Interviewer: What surface of the target does this binder cover?

Designer: It covers a mostly helical face of a phage tail assembly protein from Acinetobacter, where hydrophobic side chains are bordered by charged residues and loops. The design is a 77-residue minibinder that lays its second and third helices across that face. Every structure and binding effect we discuss is computed, not measured.

Interviewer: The target sequence, possibly one domain of the protein, is: MKLLNLDPIVKSVEKRVVIVNGVNHEIRSLNVEQFLQIVDESKAIVDRAEKGEFTLAEEVRLTRKVVALAIPTMTEDEINKLDVSQIQAIAEFAKGNDVEGVEEVSSEETQEDPEGK

The starting binder is: NEIEKLLKEEEELIEKLSKSKSKKKKSIAQAQRFFRRWFISFMKGMEKSGESPEMKEIVKKIYIEFLKKLIERLKKQ

Backbone model:
């Protein structure tokens, strides 16, 4: 019997979690679907900009869509309640960039123990 | 590489529009700057991701075609 595993090498990506209202939300890896949706949104927004209608609100709306794609466990209502700086921080964190407020939870407490007996 | 050349051409076109006295051209420049920043950041994140090399290449090819269309559109402004 031969098996095809479609998830062959996925573990090099650092797991990222954002905490919103005390709830942990895992960030979905960036993918082609997210890229294509942003391309489509950019076309619509540029069309409005050619009419002189690009605003900060359009910028925030697109950033919210990026967050929604990156964190499918957040509802649209939850995303809409976040302020601009929170949305931007989450979007940058989802792209693999560090932002203020990132806590490293990995190895700080390990290792100091083996010797103390 | 091809993306870097296209991004430089895009930047020059955006900058020209941003210095125009036309409010419409400034609005276009503002919107395109926003998307330029987003796509550059996205591509950097994609490169660092654990995504397969094949998928990263597909995204690059799509982005190249998108940039070519953006540049054409900017030139018509």
């Amino acid at each position: 019997m031969k098996l095809l595993n479609l998830d062959p090498i996925v573990k090099s990506v650092e797991k990222r979690v954002v905490i919103v209202n005390g709830v942990n939300h895992e960030i979905r890896s960036l993918n082609v679907e997210q890229f294509l949706q942003i391309v489509d949104e950019s076309k619509a927004i540029v069309d409005r900009a050619e009419k002189g209608e690009f605003t900060l609100a359009e910028e925030v709306r697109l950033t919210r869509k990026v967050v929604a794609l990156a964190i499918p466990t957040m509802t649209e209502d939850e995303i809409n309640k976040l302020d601009v700086s929170q949305i931007q921080a989450i979007a940058e964190f989802a792209k693999g960039n560090d932002v203020e407020g990132v806590e490293e939870v990995s190895s700080e407490e390990t290792q100091e123990d083996p010797e103390g007996k | 590489n091809e993306i870097e050349k296209l991004l430089k051409e895009e930047e020059e076109l955006i900058e020209k529009l941003s210095k125009s006295k036309s409010k419409k051209k400034k609005s276009i420049a503002q919107a395109q700057r926003f998307f330029r920043r987003w796509f550059i950041s996205f591509m950097k994140g994609m490169e660092k991701s654990g995504e397969s090399p094949e998928m990263k290449e597909i995204v690059k090819k799509i982005y190249i075609e998108f940039l070519k269309k953006l540049i054409e559109r900017l030139k018509k402004q």

Each variant is compared with the parent, the best design so far. What happens with F39I in the binder?

Designer: F39, on helix 2, lies against target F35, I38, V39 and S42. Isoleucine is predicted to be harmful. The variant cannot be placed reliably on the target, so its contacts are unknown, but a shorter, branched side chain may fail to span that patch.

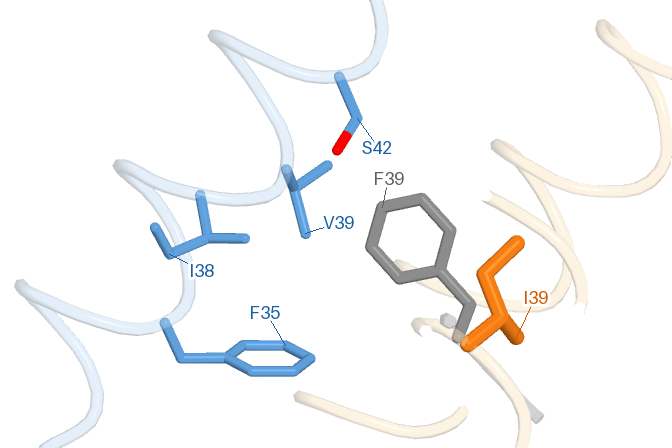
Binder substitution F39I beside target F35, I38, V39 and S42, with the old side chain gray, the new one orange and target residues blue. Each close-up shows one of several predicted models, with close polar atoms joined by dashes; the text follows the consensus of the predictions, so the two can differ.

Interviewer: What about K69E, on helix 3?

Designer: K69 has no consistent partner on the target. The variant is a better predicted binder and becomes the parent. E69 forms a salt bridge with target K43, and this charge pairing probably outweighs the contacts lost elsewhere, with target F35, F54 and G96.

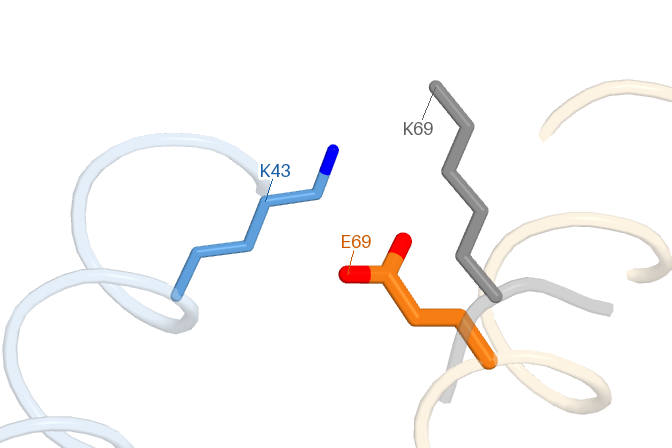
Binder substitution K69E beside target K43.

Interviewer: How does R37A compare with that new parent?

Designer: R37, on helix 2, makes no lasting contact with the target. Alanine is predicted to be harmless but no improvement, so the parent stays. A37 does not engage the target either, which may explain the tolerance, although a few contacts shift around binder S41 and K48.

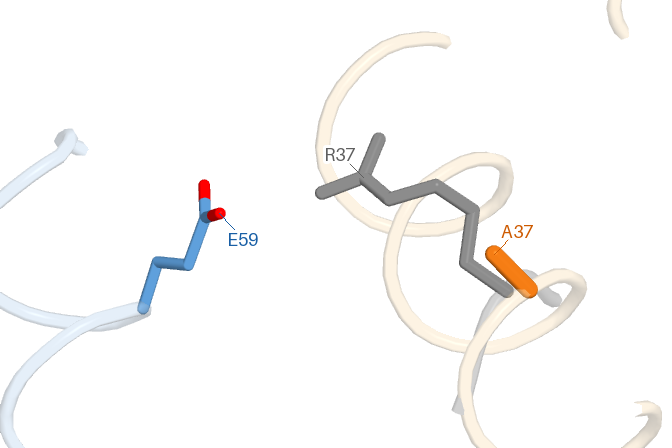
Binder substitution R37A, with target E59.

Interviewer: And S27T, earlier in the same helix?

Designer: In the parent, S27 touches target G52 and hydrogen-bonds to the backbone of target F54. Predicted binding is about the same, and serine stays. Threonine rests against F54 instead, perhaps trading a polar contact for a nonpolar one of similar worth.

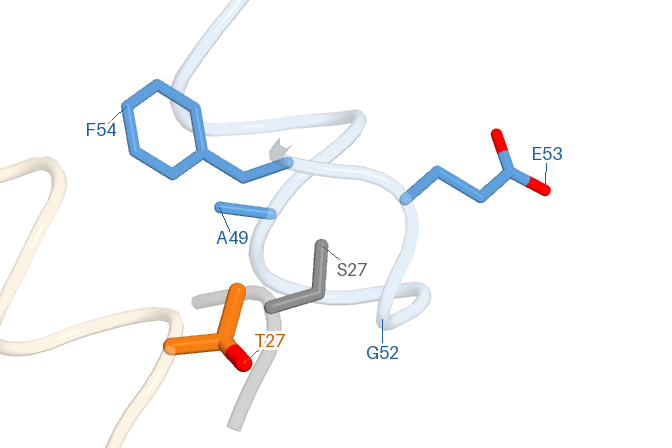
Binder substitution S27T near target A49, G52, E53 and F54.

Interviewer: What does M55Y do?

Designer: M55, on helix 3, touches only target V32. Tyrosine is predicted to boost binding and is carried forward. It keeps that contact, reaches target L30 and N31, and hydrogen-bonds to the L30 backbone. A broad ring with a polar tip seems well suited to a loop that offers both side chains and accessible backbone.

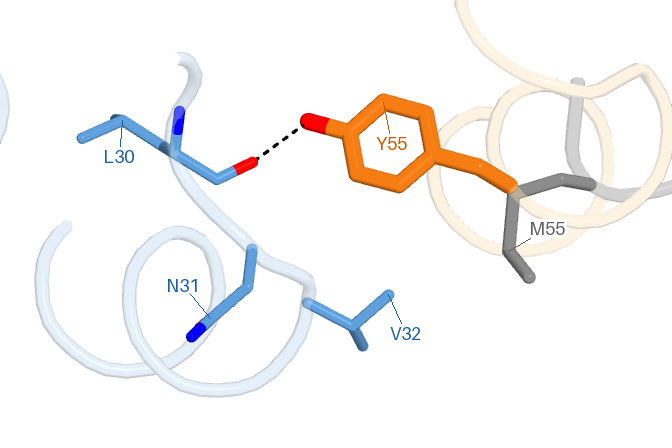
Binder substitution M55Y beside target L30, N31 and V32.

Interviewer: One helical turn along, how does I58R fare?

Designer: I58 also leans on target V32. The calculation finds little difference, so the parent is unchanged. Arginine still touches V32, plausibly through the nonpolar stem of its side chain while the charge stays in water.

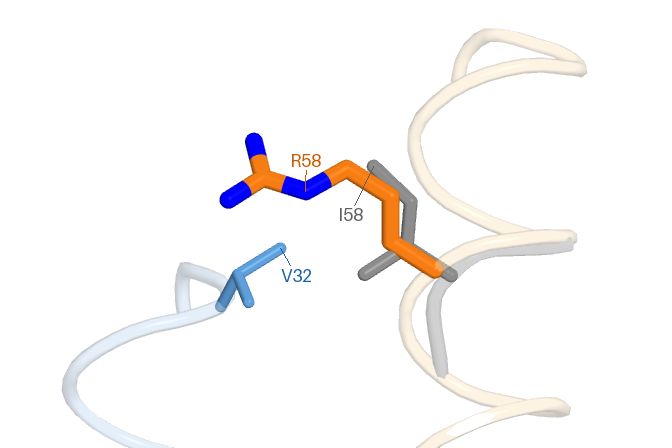
Binder substitution I58R next to target V32.

Interviewer: And I58F, at the same position?

Designer: This replaces the same isoleucine against target V32, and it is disfavored by the calculation. Phenylalanine touches V32 too, so the contacts do not explain the result. A rigid ring may be harder to accommodate here than compact isoleucine or flexible arginine.

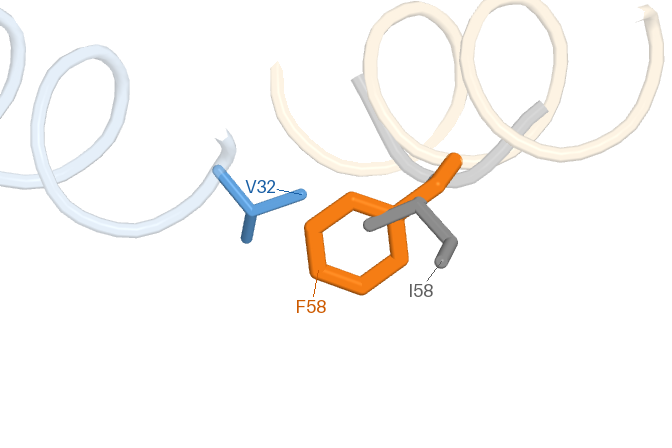
Binder substitution I58F next to target V32.

Interviewer: What happens with F39L?

Designer: In this parent, binder F39 meets target F35, V39 and S42. The leucine variant is a poorer predicted binder, retaining only the contact with target F35. Since isoleucine also loses here, hydrophobicity alone appears insufficient, and the reach of the ring probably matters.

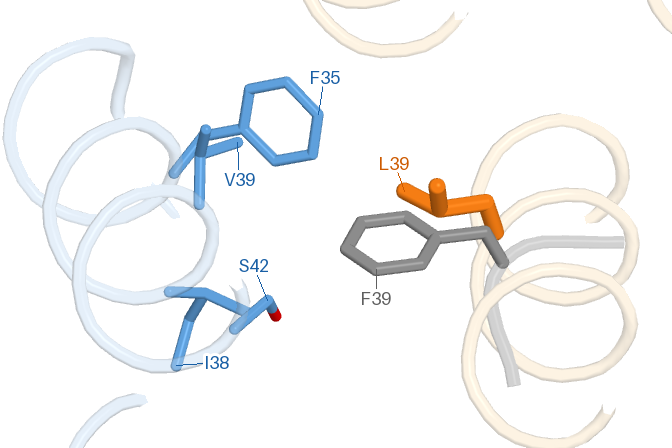
Binder substitution F39L among target F35, I38, V39 and S42.

Interviewer: How about I62R, on helix 3?

Designer: I62 sits against target F35 and L36. Arginine is predicted to diminish binding. It stays in touch with L36 but loses the target's F35 ring, and it likely pays a price for bringing a charge onto a nonpolar patch.

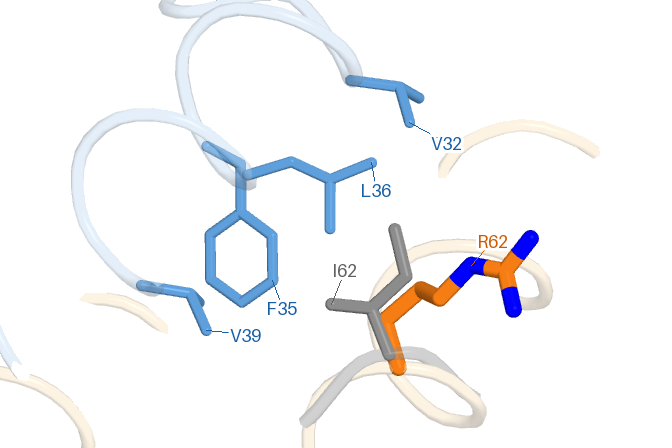
Binder substitution I62R near target V32, F35, L36 and V39.

Interviewer: What is the result for F66R?

Designer: F66, further along helix 3, covers target V39, S42 and K43. The substitution is predicted to be very harmful. Arginine reaches the same residues and even adds hydrogen bonds to the side chain and backbone of S42. Those bonds probably cannot repay the cost of partly burying a positive charge beside target K43.

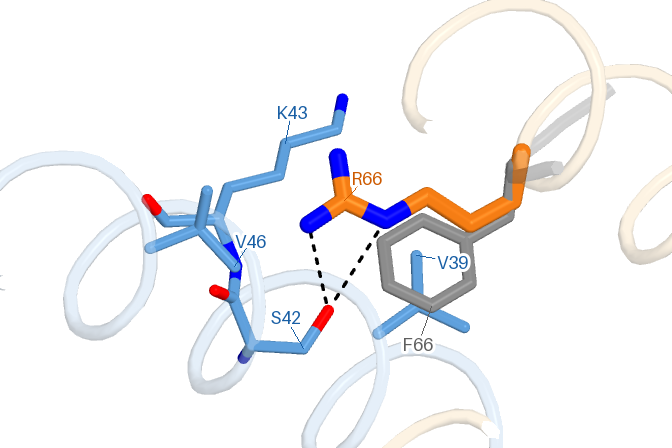
Binder substitution F66R beside target V39, S42, K43 and V46.

Interviewer: Back on helix 2, what does W38F do?

Designer: W38 contacts target I38, V66 and K95. Phenylalanine is favored by the calculation and joins the parent. It keeps those partners, adds target L62 and makes a backbone hydrogen bond to K95, while binder M43 gains contact with target F35. The smaller ring may let the helix settle more closely.

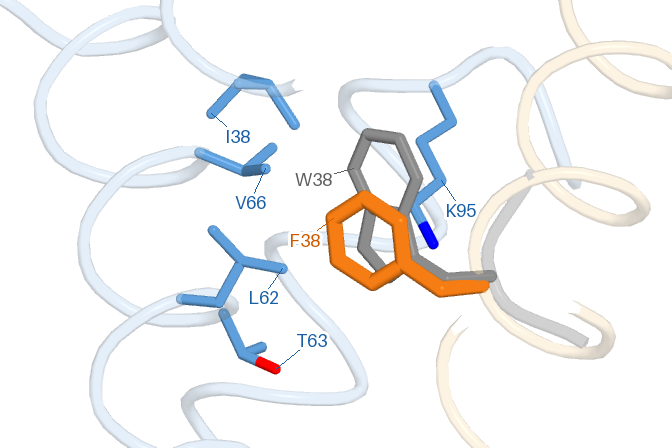
Binder substitution W38F among target I38, L62, T63, V66 and K95.

Interviewer: And G45N?

Designer: G45, on helix 2, hydrogen-bonds through its backbone to target N97. The variant is a far poorer predicted binder. Asparagine touches target K95, but the N97 bond disappears, as do the backbone bonds from binder F38 and S41 and the contact of binder M43 with target F35. A side chain here probably obstructs the close approach that glycine permits.

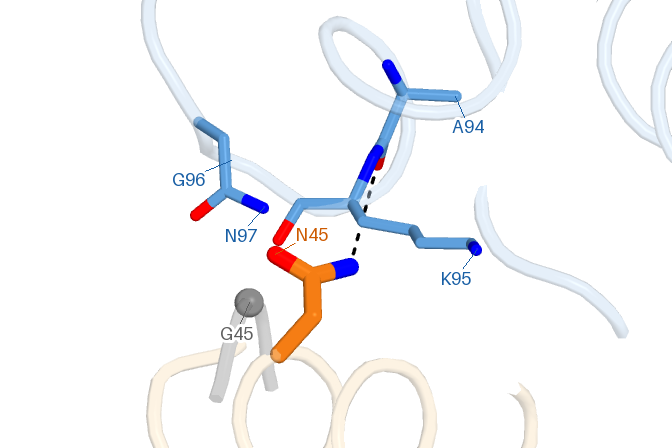
Binder substitution G45N near target A94, K95, G96 and N97.

Interviewer: What comes of F34R?

Designer: F34, on helix 2, nestles against target F54, E59 and L62. Arginine is predicted to be harmful. It forms a salt bridge with E59 and touches target L56, but gives up F54 and L62, and binder F38 loses its backbone bond to target K95. The charge pair apparently cannot replace the hydrophobic packing.

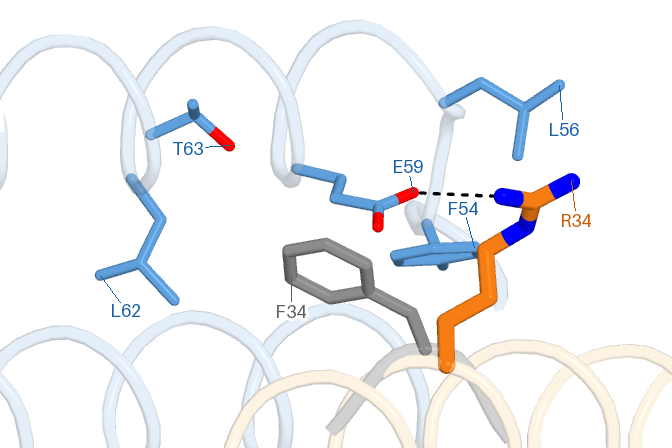
Binder substitution F34R among target F54, L56, E59, L62 and T63.

Interviewer: How does F42D turn out?

Designer: F42, also on helix 2, contacts target L30, F35 and K95. Aspartate is strongly disfavored by the calculation. It retains only K95, while binder F39 loses target F35 and I38, and binder F38 loses its backbone bond. Binder Y63 picks up target F35, but a short, charged side chain likely disrupts this hydrophobic cluster too much for that to compensate.

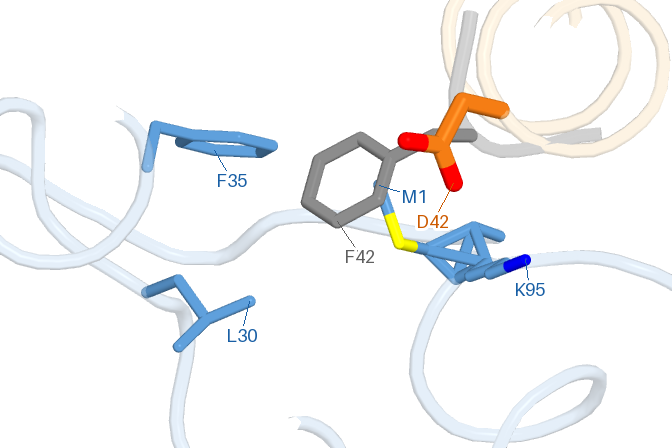
Binder substitution F42D near target M1, L30, F35 and K95.

Interviewer: The binder has its own F35. What does F35L do there?

Designer: That helix 2 ring touches target S42, I45, V46 and L62. Leucine is predicted to be helpful, and this variant becomes the parent. Only the S42 contact remains, so the contacts do not account for the gain. Relief of crowding is one possibility.

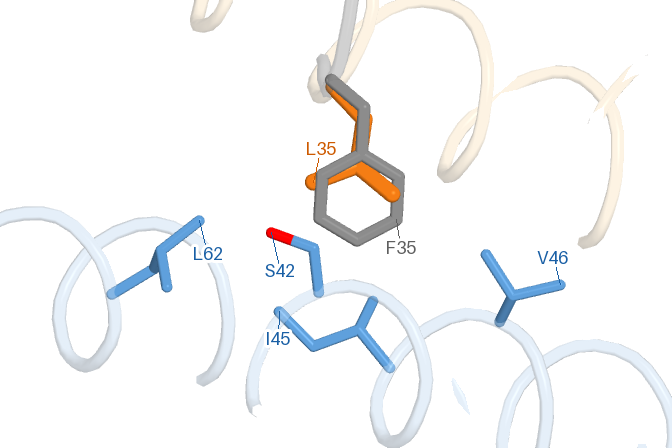
Binder substitution F35L beside target S42, I45, V46 and L62.

Interviewer: What about E51D, in the loop between helices 2 and 3?

Designer: E51 hydrogen-bonds to target S29. The substitution is neutral in the calculation and is not kept. Aspartate makes the same bond, and binder L35 gains contact with target I45. Either length of acidic side chain seems able to reach the serine.

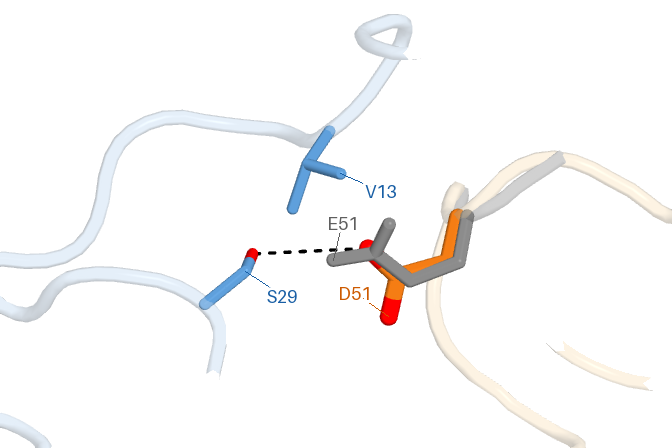
Binder substitution E51D near target V13 and S29.

Interviewer: How does Q30M compare?

Designer: Q30, on helix 2, lies against target F54. Predicted binding hardly moves, so glutamine stays. Methionine touches the same ring, suggesting that a polar or a nonpolar chain of about this length serves equally well.

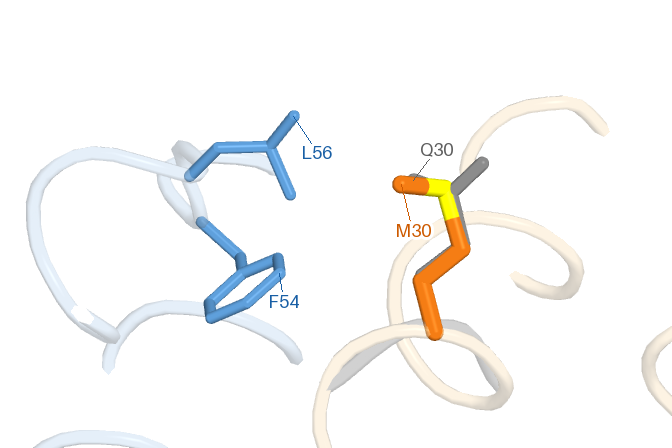
Binder substitution Q30M near target F54 and L56.

Interviewer: And F42Y?

Designer: The parent's F42 still meets target L30, F35 and K95. Tyrosine is predicted to be harmless, with no clear gain, and is not carried forward. It preserves those contacts, and binder L35 gains target I45. Set beside the aspartate result, this suggests that the ring matters and an added hydroxyl is tolerated.

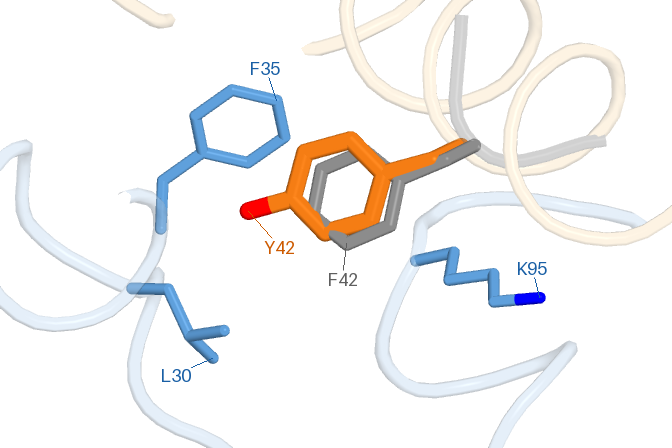
Binder substitution F42Y beside target L30, F35 and K95.

Interviewer: Which design is best overall?

Designer: It carries F35L+W38F+M55Y+K69E and is a far better predicted binder than the start, with a confidently modelled interface. Its sequence is: NEIEKLLKEEEELIEKLSKSKSKKKKSIAQAQRFLRRFFISFMKGMEKSGESPEYKEIVKKIYIEFLKELIERLKKQ

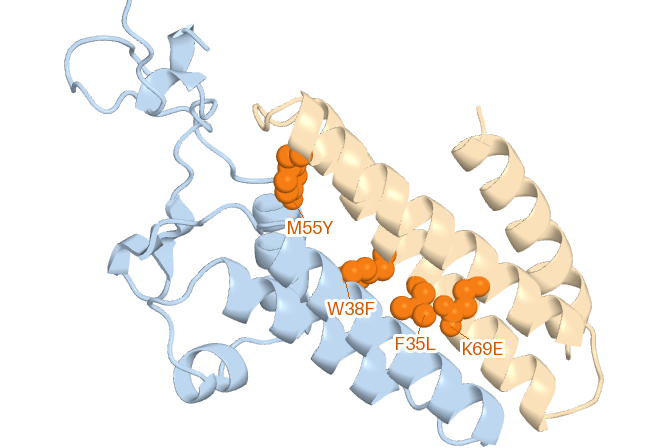
The whole final complex, with the target pale blue, the binder pale orange and the side chains that differ from the start as orange spheres.

Interviewer: So what does this target want from a binder?

Designer: The predictions favor a hydrophobic center with carefully sized side chains. On the binder, that means aromatic rings at 39, 42 and 66 and isoleucine at 62, covering the target stretch from L30 to K43, with binder F34 against target L62. Bigger is not always favored, since phenylalanine beats tryptophan at binder position 38 and leucine beats phenylalanine at 35.

Around that center, they favor binder Y55 reaching the backbone of target L30, binder E69 pairing with target K43, and binder G45 leaving room beside target N97. Binder positions 27, 30, 37 and 51 tolerate the substitutions tried, while 58 accepts arginine but fares worse with phenylalanine.

The predictions argue against shortening binder F39 to an aliphatic side chain, crowding position 45, or putting charge at 34, 42, 62 or 66. At 34 and 66, even a new salt bridge or hydrogen bond does not make up for the missing ring.